The binder covers a mostly hydrophobic face of a LexA family protein from Desulfobulbus, made up of a strand near the target's N-terminus, its C-terminal strand and the surface between them. The 73-residue minibinder starts with its first strand paired to the former, its third strand paired to the latter, and its helix lying across the rest.

Target: MQPPTARDIEIIGRPEASAGVAVALAVASVSAGFPSPAEDYIEQALDLNDLLITNPPATFFVRVTGTSMIEAGIHPDDILAVDRSREARHGDIVIAIVNGELTVKELATTPVLRLIPRNSAYEPIVLREHDDFEIIGKVTGLVRRFR

Starting binder: RRFPMTQGVEGKNVRATVVNPDDPDDRFELDFPFEDEELPLDPDRLTPAERRRLNEVEAFAVSVIELLEKEDQ

Computed backbone of the complex, before any changes:
């Protein structure tokens, strides 16, 4: 039994270039035995335009609204980055449109093309030639806000 | 405005935490899977691939913060 998939994700926007936000970059020490100094953050100003130009704006953000991927650590209200410029491969987590509904699933290309939920309460979706579907892009990152 | 960020490697993932400087209970946790085995980071000697990955994480964090701040307005 397939639950309604219209509630899996919500598109909330695309990244835009902005000069107004600088993120302090801290590189955690990976050397054993070094004490972490009181400065856990290493501030590094980066030119956002240079970063966005080298990572083209094929990326979308979606908000997860469903539970079909909970066993993969993707929870309701998470924000996923979806890269449309990369070819999705077997085992990738993807955003897809199936019969007009947006969904996040694991892509399997063998033995047959299908979308696999990472939740045992859901059934895989076998993608046949006559089905109305499109793979939108590969999930490349996740953001979770704690308030 | 600056958002403090801590970034590290945990297993197969690059993970980061970005804190709202105006509210220390308001934070974002970011998770970016590595496709390779766990790699040590040496900030004094980053490979080109490690530098690209760290730049991608930072760009993603900035973009998400900007997007979420626009949504909150």
């Amino acid at each position: 039994m397939q639950p309604p998939t219209a509630r899996d994700i919500e598109i909330i926007g695309r990244p835009e270039a902005s000069a107004g936000v600088a993120v302090a970059l801290a590189v955690a020490s990976v050397s054993a035995g070094f004490p972490s100094p009181a400065e856990d953050y290493i501030e590094q100003a980066l030119d956002l335009n240079d970063l966005l130009i080298t990572n083209p704006p094929a990326t979308f953000f979606v908000r997860v609204t469903g539970t079909s991927m909970i066993e993969a650590g993707i929870h309701p209200d998470d924000i996923l980055a979806v890269d449309r410029s990369r070819e999705a491969r077997h085992g990738d987590i993807v955003i897809a449109i199936v019969n007009g509904e947006l969904t996040v699933k694991e892509l399997a290309t063998t033995p047959v093309l299908r979308l696999i939920p990472r939740n045992s309460a859901y059934e895989p979706i076998v993608l046949r030639e006559h089905d109305d579907f499109e793979i939108i892009g590969k999930v490349t990152g996740l953001v979770r806000r704690f308030r | 405005r600056r958002f403090p960020m801590t970034q590290g490697v945990e297993g197969k993932n690059v993970r980061a935490t970005v804190v709202n400087p105006d509210d220390p209970d308001d934070r974002f946790e970011l998770d970016f899977p590595f496709e390779d085995e766990e790699l040590p980071l040496d900030p004094d000697r980053l490979t080109p691939a490690e530098r690209r990955r760290l730049n991608e994480v930072e760009a993603f964090a900035v973009s998400v913060i900007e997007l979420l701040e626009k949504e909150d307005q």

All structures and binding effects described here are computed, and however believable, they are not measurements. Each candidate carries one or more substitutions in the binder and is compared with the parent, the best design up to that point.

R2→H, in the first strand, leaves predicted binding about the same. The arginine lies against target E43 and forms a salt bridge with it, while the shorter, mostly neutral histidine finds no lasting partner. The binder moves, and its V62 leaves target V21. The salt bridge appears dispensable, and the parent stays.

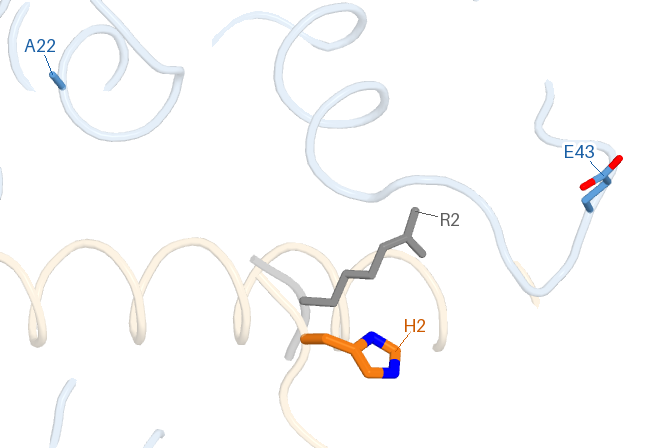
R2→H near target A22 and E43, with the old side chain in gray, the new one in orange and target residues in blue. Each close-up shows one of several predicted models, with close polar atoms joined by dashes; the text follows the consensus of the predictions, so the two can differ.

P4→N, in the same strand, gives a predicted gain. The proline only grazes target A24, whereas the asparagine rests against target Y41. As the binder resettles, its M5 meets target L25, R15 meets target F34 and T17 hydrogen-bonds to the backbone of target P35, though F60 leaves target F61. Removing proline's ring may let the strand lie more comfortably. N4 is carried forward.

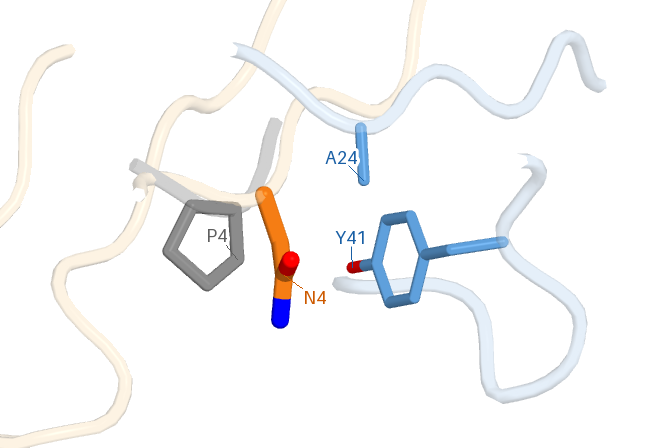
P4→N with target A24 and Y41.

With P33→H, in the third strand, the modelled interface improves. Proline has no amide hydrogen to donate and just brushes target T140. Histidine forms a backbone hydrogen bond with that residue, extending the pairing, so the benefit may owe more to the backbone than to the imidazole. Binder T17 and V19 also reach target P37, and E35 gains a salt bridge to target R89. This becomes the parent.

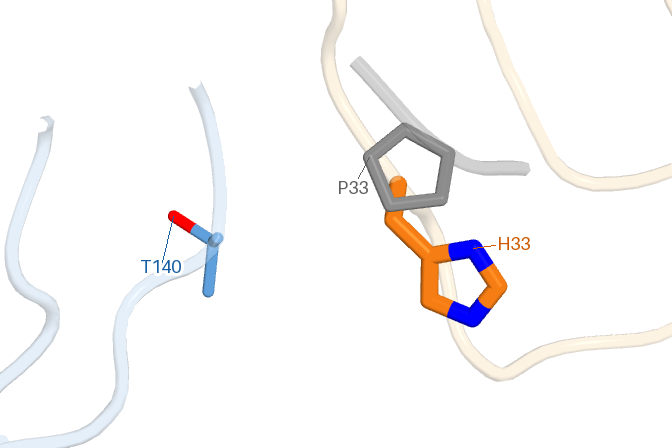
P33→H with target T140.

The helix substitution N55→Q makes the candidate less likely to bind, by the model. Asparagine sits against target L51, but glutamine, one methylene longer, holds no stable contact. The binder shifts, gaining contacts with target V30 and R86 while its first strand loses backbone bonds to target G20 and A22. The longer amide may fit poorly here, and N55 stays.

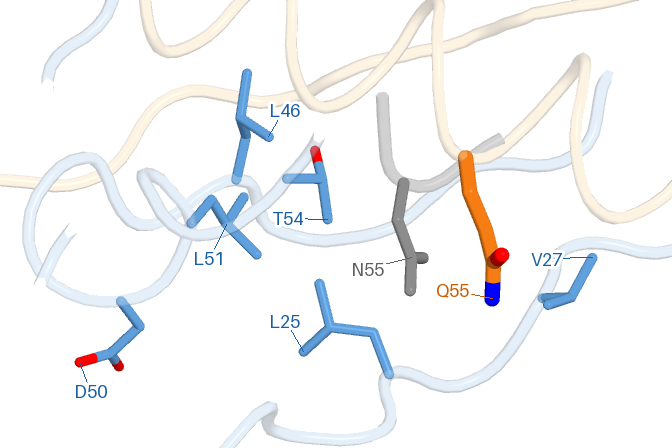
N55→Q among target L25, V27, L46, D50, L51 and T54.

V9→P brings a large predicted loss. The valine, in the first strand, lightly touches target A28, S29 and V30, and the proline keeps none of this. The binder is displaced, and its R1 and F3 lose backbone bonds to target G20 and A22. Proline probably distorts the strand, with effects well beyond its own position. It is dropped.

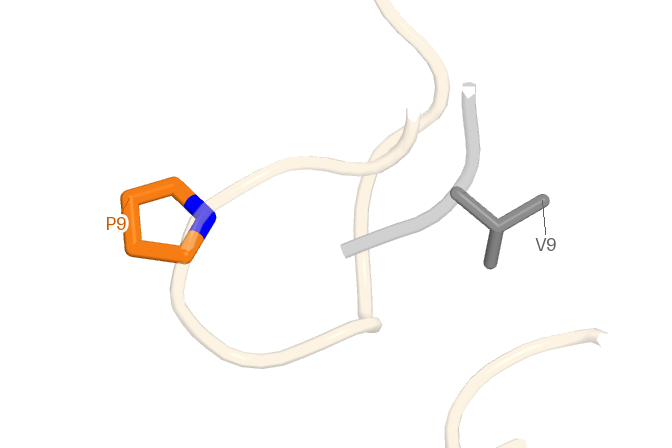
V9→P with the old binder overlaid on the new pose and no target residue near enough to draw.

The candidate combining Q7→R, V19→I, E35→L and E66→G is far inferior by the score. In the parent, Q7 pairs with target A26 and A28 and leans on target L25, V19 touches target P37, E35 forms salt bridges with target R89 and K138, and E66 skims target S18 to V21. The model cannot place the new binder reliably, so there are no new contacts to compare. Losing the E35 charge or putting glycine in the helix could each hurt, but neither is isolated. None of the four is kept.

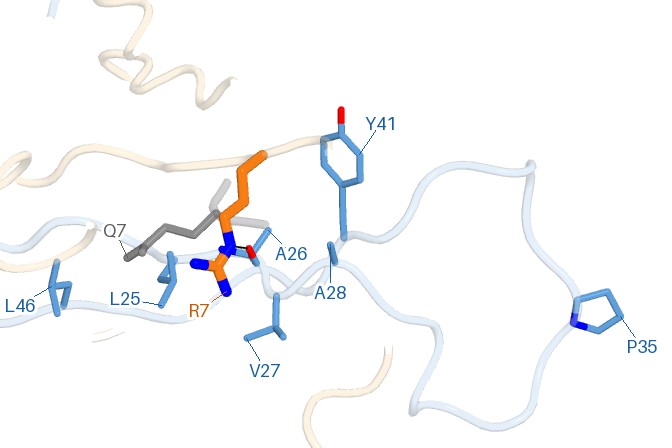
Q7→R with target L25, A26, V27, A28, P35, Y41 and L46.

Together, R27→K, E56→I, E66→I and D72→A produce a predicted loss. Lysine preserves the arginine's backbone bond and side-chain contact with target F146, and I56 reaches target P56 where the glutamate had no regular partner. I66 and A72 give up faint contacts around target S18 and R145, respectively. The helix gains contacts with target N55, but the first strand loses bonds to target G20 and A22 as the binder moves. The cause cannot be assigned to one substitution, and the parent stands.

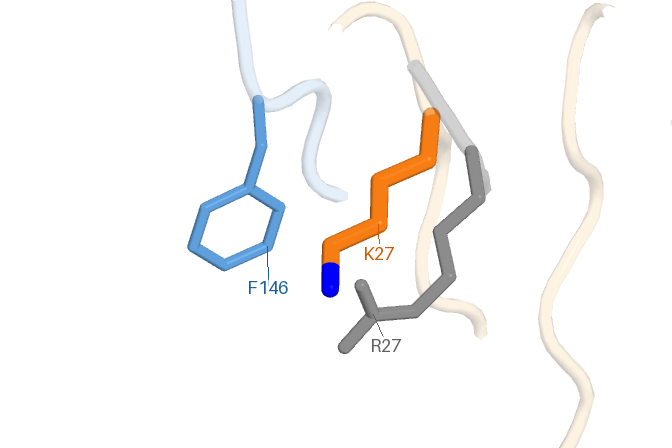
R27→K with target F146.

With D31→E, in the third strand, the modelled interface deteriorates sharply. Both residues make a backbone bond to target L142, but only aspartate also lies against target F34. Binder T6 loses neighbouring target P35 and S36, and R1 its bond to target G20. Since the charge is unchanged, side-chain length is the likely problem, and D31 remains.

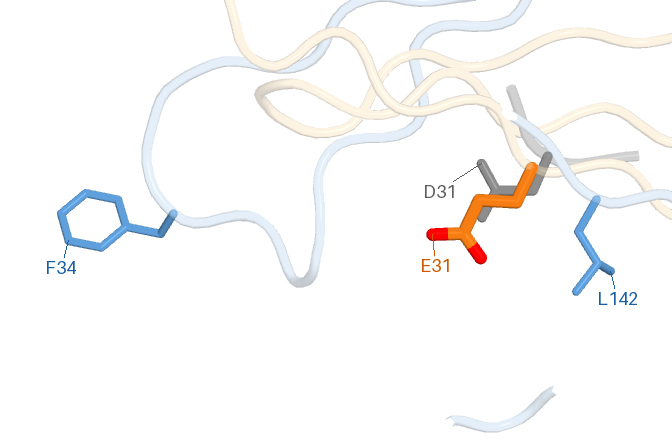
D31→E with target F34 and L142.

L30→F, next door, leaves the candidate much less likely to bind, by the model. Leucine and phenylalanine both contact target V143, yet the binder shifts and its M5 loses backbone bonds to target A24 and A26. The ring may be too bulky to fit without moving the rest of the binder. Leucine is retained.

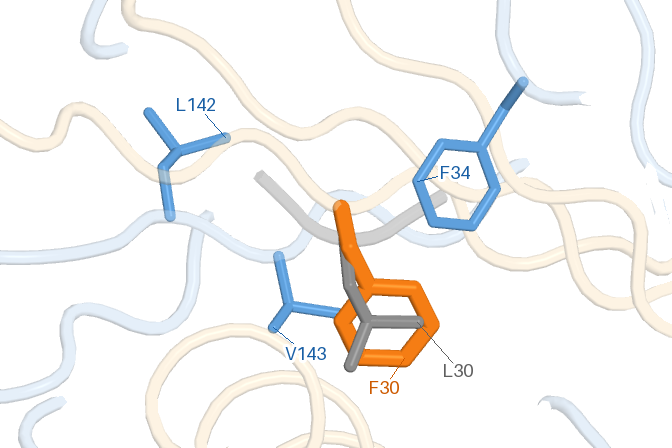
L30→F with target F34, L142 and V143.

A predicted loss follows G8→S in the first strand. Glycine lies just within reach of target A28 and P35, while serine makes no persistent contact. Binder T6 and R15 also lose their hold on the target loop from F34 to S36. Even a small side chain may crowd this spot, or the backbone may need glycine's flexibility. G8 stays.

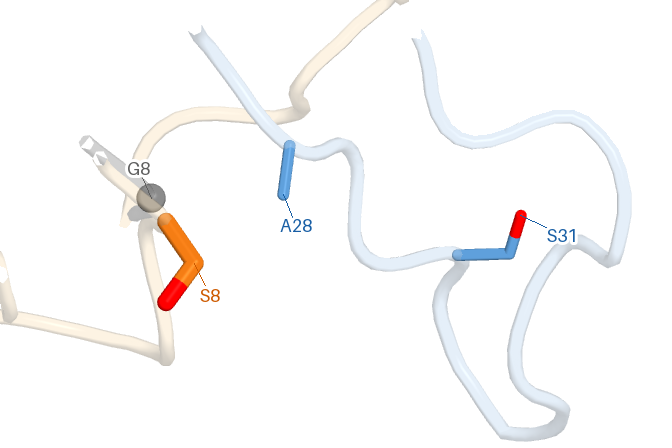
G8→S with target A28 and S31.

F28→V, in the third strand, is markedly inferior by the score. Phenylalanine spans target V143 and R145, whereas valine reaches only R145. In the altered pose, binder F60 and L68 meet these two target residues, but first-strand bonds to target G20 and A22 disappear. Valine seems too small to cover the patch, and the substitution is discarded.

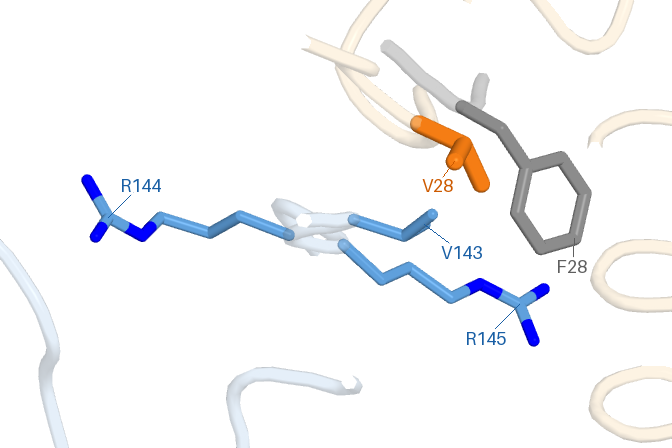
F28→V with target V143, R144 and R145.

For F3→W, T6→V, F60→L and L68→I together, the modelled interface improves. F3 touches target V21 and pairs with target A22 and A24, while W3 touches target L25 and pairs with target A24 and A26. The first strand has thus slid two residues along its partner, bringing binder M5 from target V23 to V27. V6 gives up the threonine's hydrogen bond to target Y41 and contacts with target P35 and S36, only brushing target A28 and F34. In the helix, L60 keeps target T59 but not F61, and I68 is as peripheral as the leucine. The new register may suit the hydrophobic side chains better, though no single substitution can be credited. All four enter the parent.

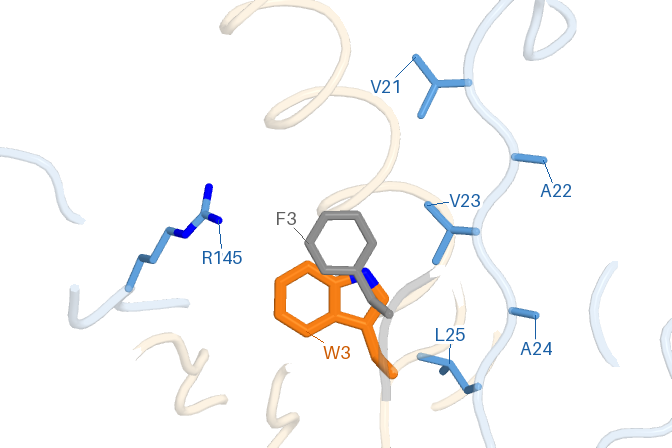
F3→W with target V21, A22, V23, A24, L25 and R145.

R51→I, in the helix, yields a predicted loss. The arginine has only glancing contact with target S29 and Q44, and the isoleucine has none that lasts. The binder shifts, and W3 loses target L25 and its bond to target A26. Such slight contacts at position 51 do little to explain the result. R51 is kept.

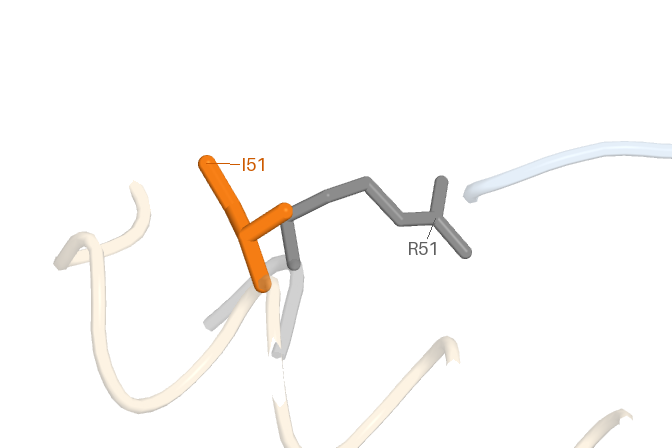
R51→I with the old binder overlaid on the new pose and no target residue near enough to draw.

The modelled interface deteriorates greatly with E66→I. In this parent, the helix glutamate hydrogen-bonds to target S18 and rests on target V23. Isoleucine cannot make that bond and has no consistent contact, and binder R1 and W3 lose their pairing with target A24. This substitution, earlier part of a group, is now seen alone, and the polar tip of E66 appears to matter. The parent is unchanged.

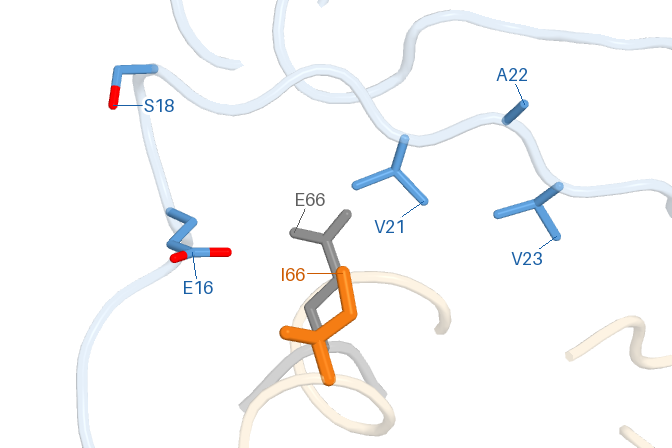
E66→I with target E16, S18, V21, A22 and V23.

E66→L also gives a large predicted loss. Leucine trades the glutamate's contacts with target S18 and V23 for one with target V21, the binder moves, and pairing with target A24 is again lost. Leucine suits helices well, so the missing hydrogen bond or charge explains both results better than isoleucine's branching does. E66 stays.

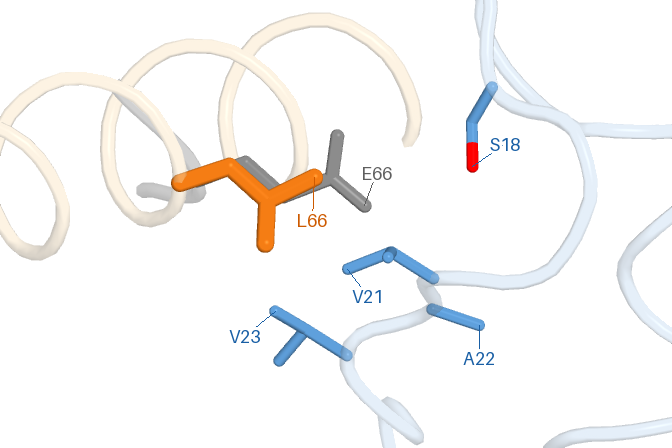
E66→L with target S18, V21, A22 and V23.

R27→Y, E58→A, S63→A and I68→V together come out roughly level by the score. Tyrosine keeps the arginine's backbone bond and contact with target F146. A58 retains target L46 but loses V27, A63 retains target F61 and swaps a hydrogen bond to target N55 for contact with target P15, and V68 remains marginal. The binder shifts, gaining contacts along target F34 to P37 while W3 loses target L25 and A26. These changes may offset one another, and the parent is retained.

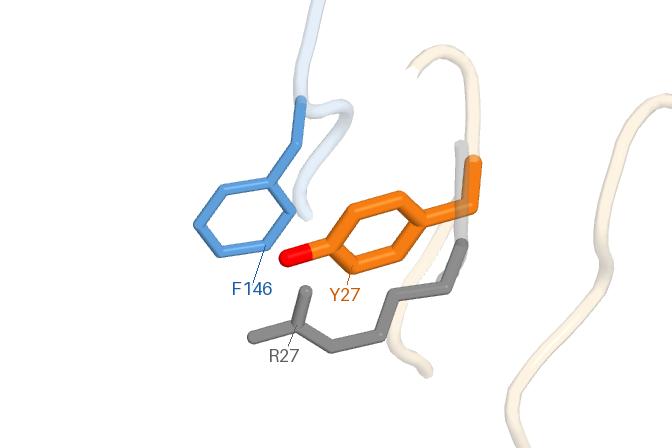
R27→Y with target F146.

The best design overall carries F3→W, P4→N, T6→V, P33→H, F60→L and L68→I. It is far superior to the start by the score, and its interface is predicted with confidence.

Final binder: RRWNMVQGVEGKNVRATVVNPDDPDDRFELDFHFEDEELPLDPDRLTPAERRRLNEVEALAVSVIELIEKEDQ

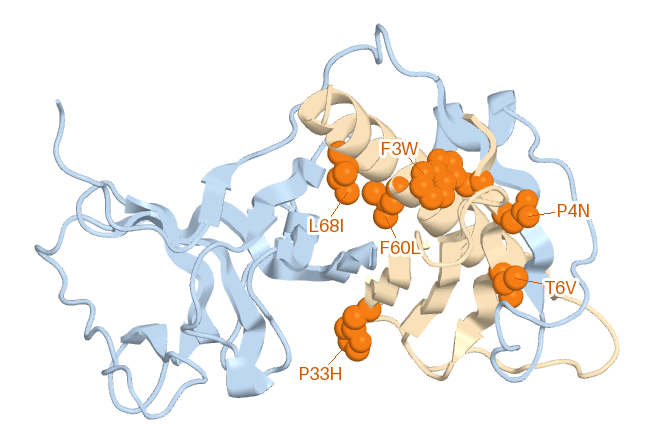
The final complex, with the target in pale blue, the binder in pale orange and side chains that differ from the start as orange spheres.

The predictions favor a binder that pairs with both target strands. Binder R1, W3, M5 and Q7 follow target A24 to V30, with large hydrophobic side chains at positions 3 and 5 covering target L25 and V27. Binder R27, E29, D31 and H33 follow target F146 back to T140. Along that strand, the model prefers a large aromatic at 28 and leucine at 30 over target V143, and the short aspartate at 31, while position 27 keeps its contacts with several side chains.

The helix supplies hydrophobic cover, with V62 on target L25 and L51, and V64 and L67 on target F61, while position 66 favors glutamate, which can hydrogen-bond to target S18. Acidic D26, E35, E71 and D72 meet the target's basic rim, although their individual worth is untested. The predictions argue against proline at strand positions 4, 9 and 33, serine in place of G8, longer side chains at 31 and 55, and aliphatic replacements for R51 or E66. Most of the predicted losses loosen the first strand's pairing, even when the substitution lies far from it.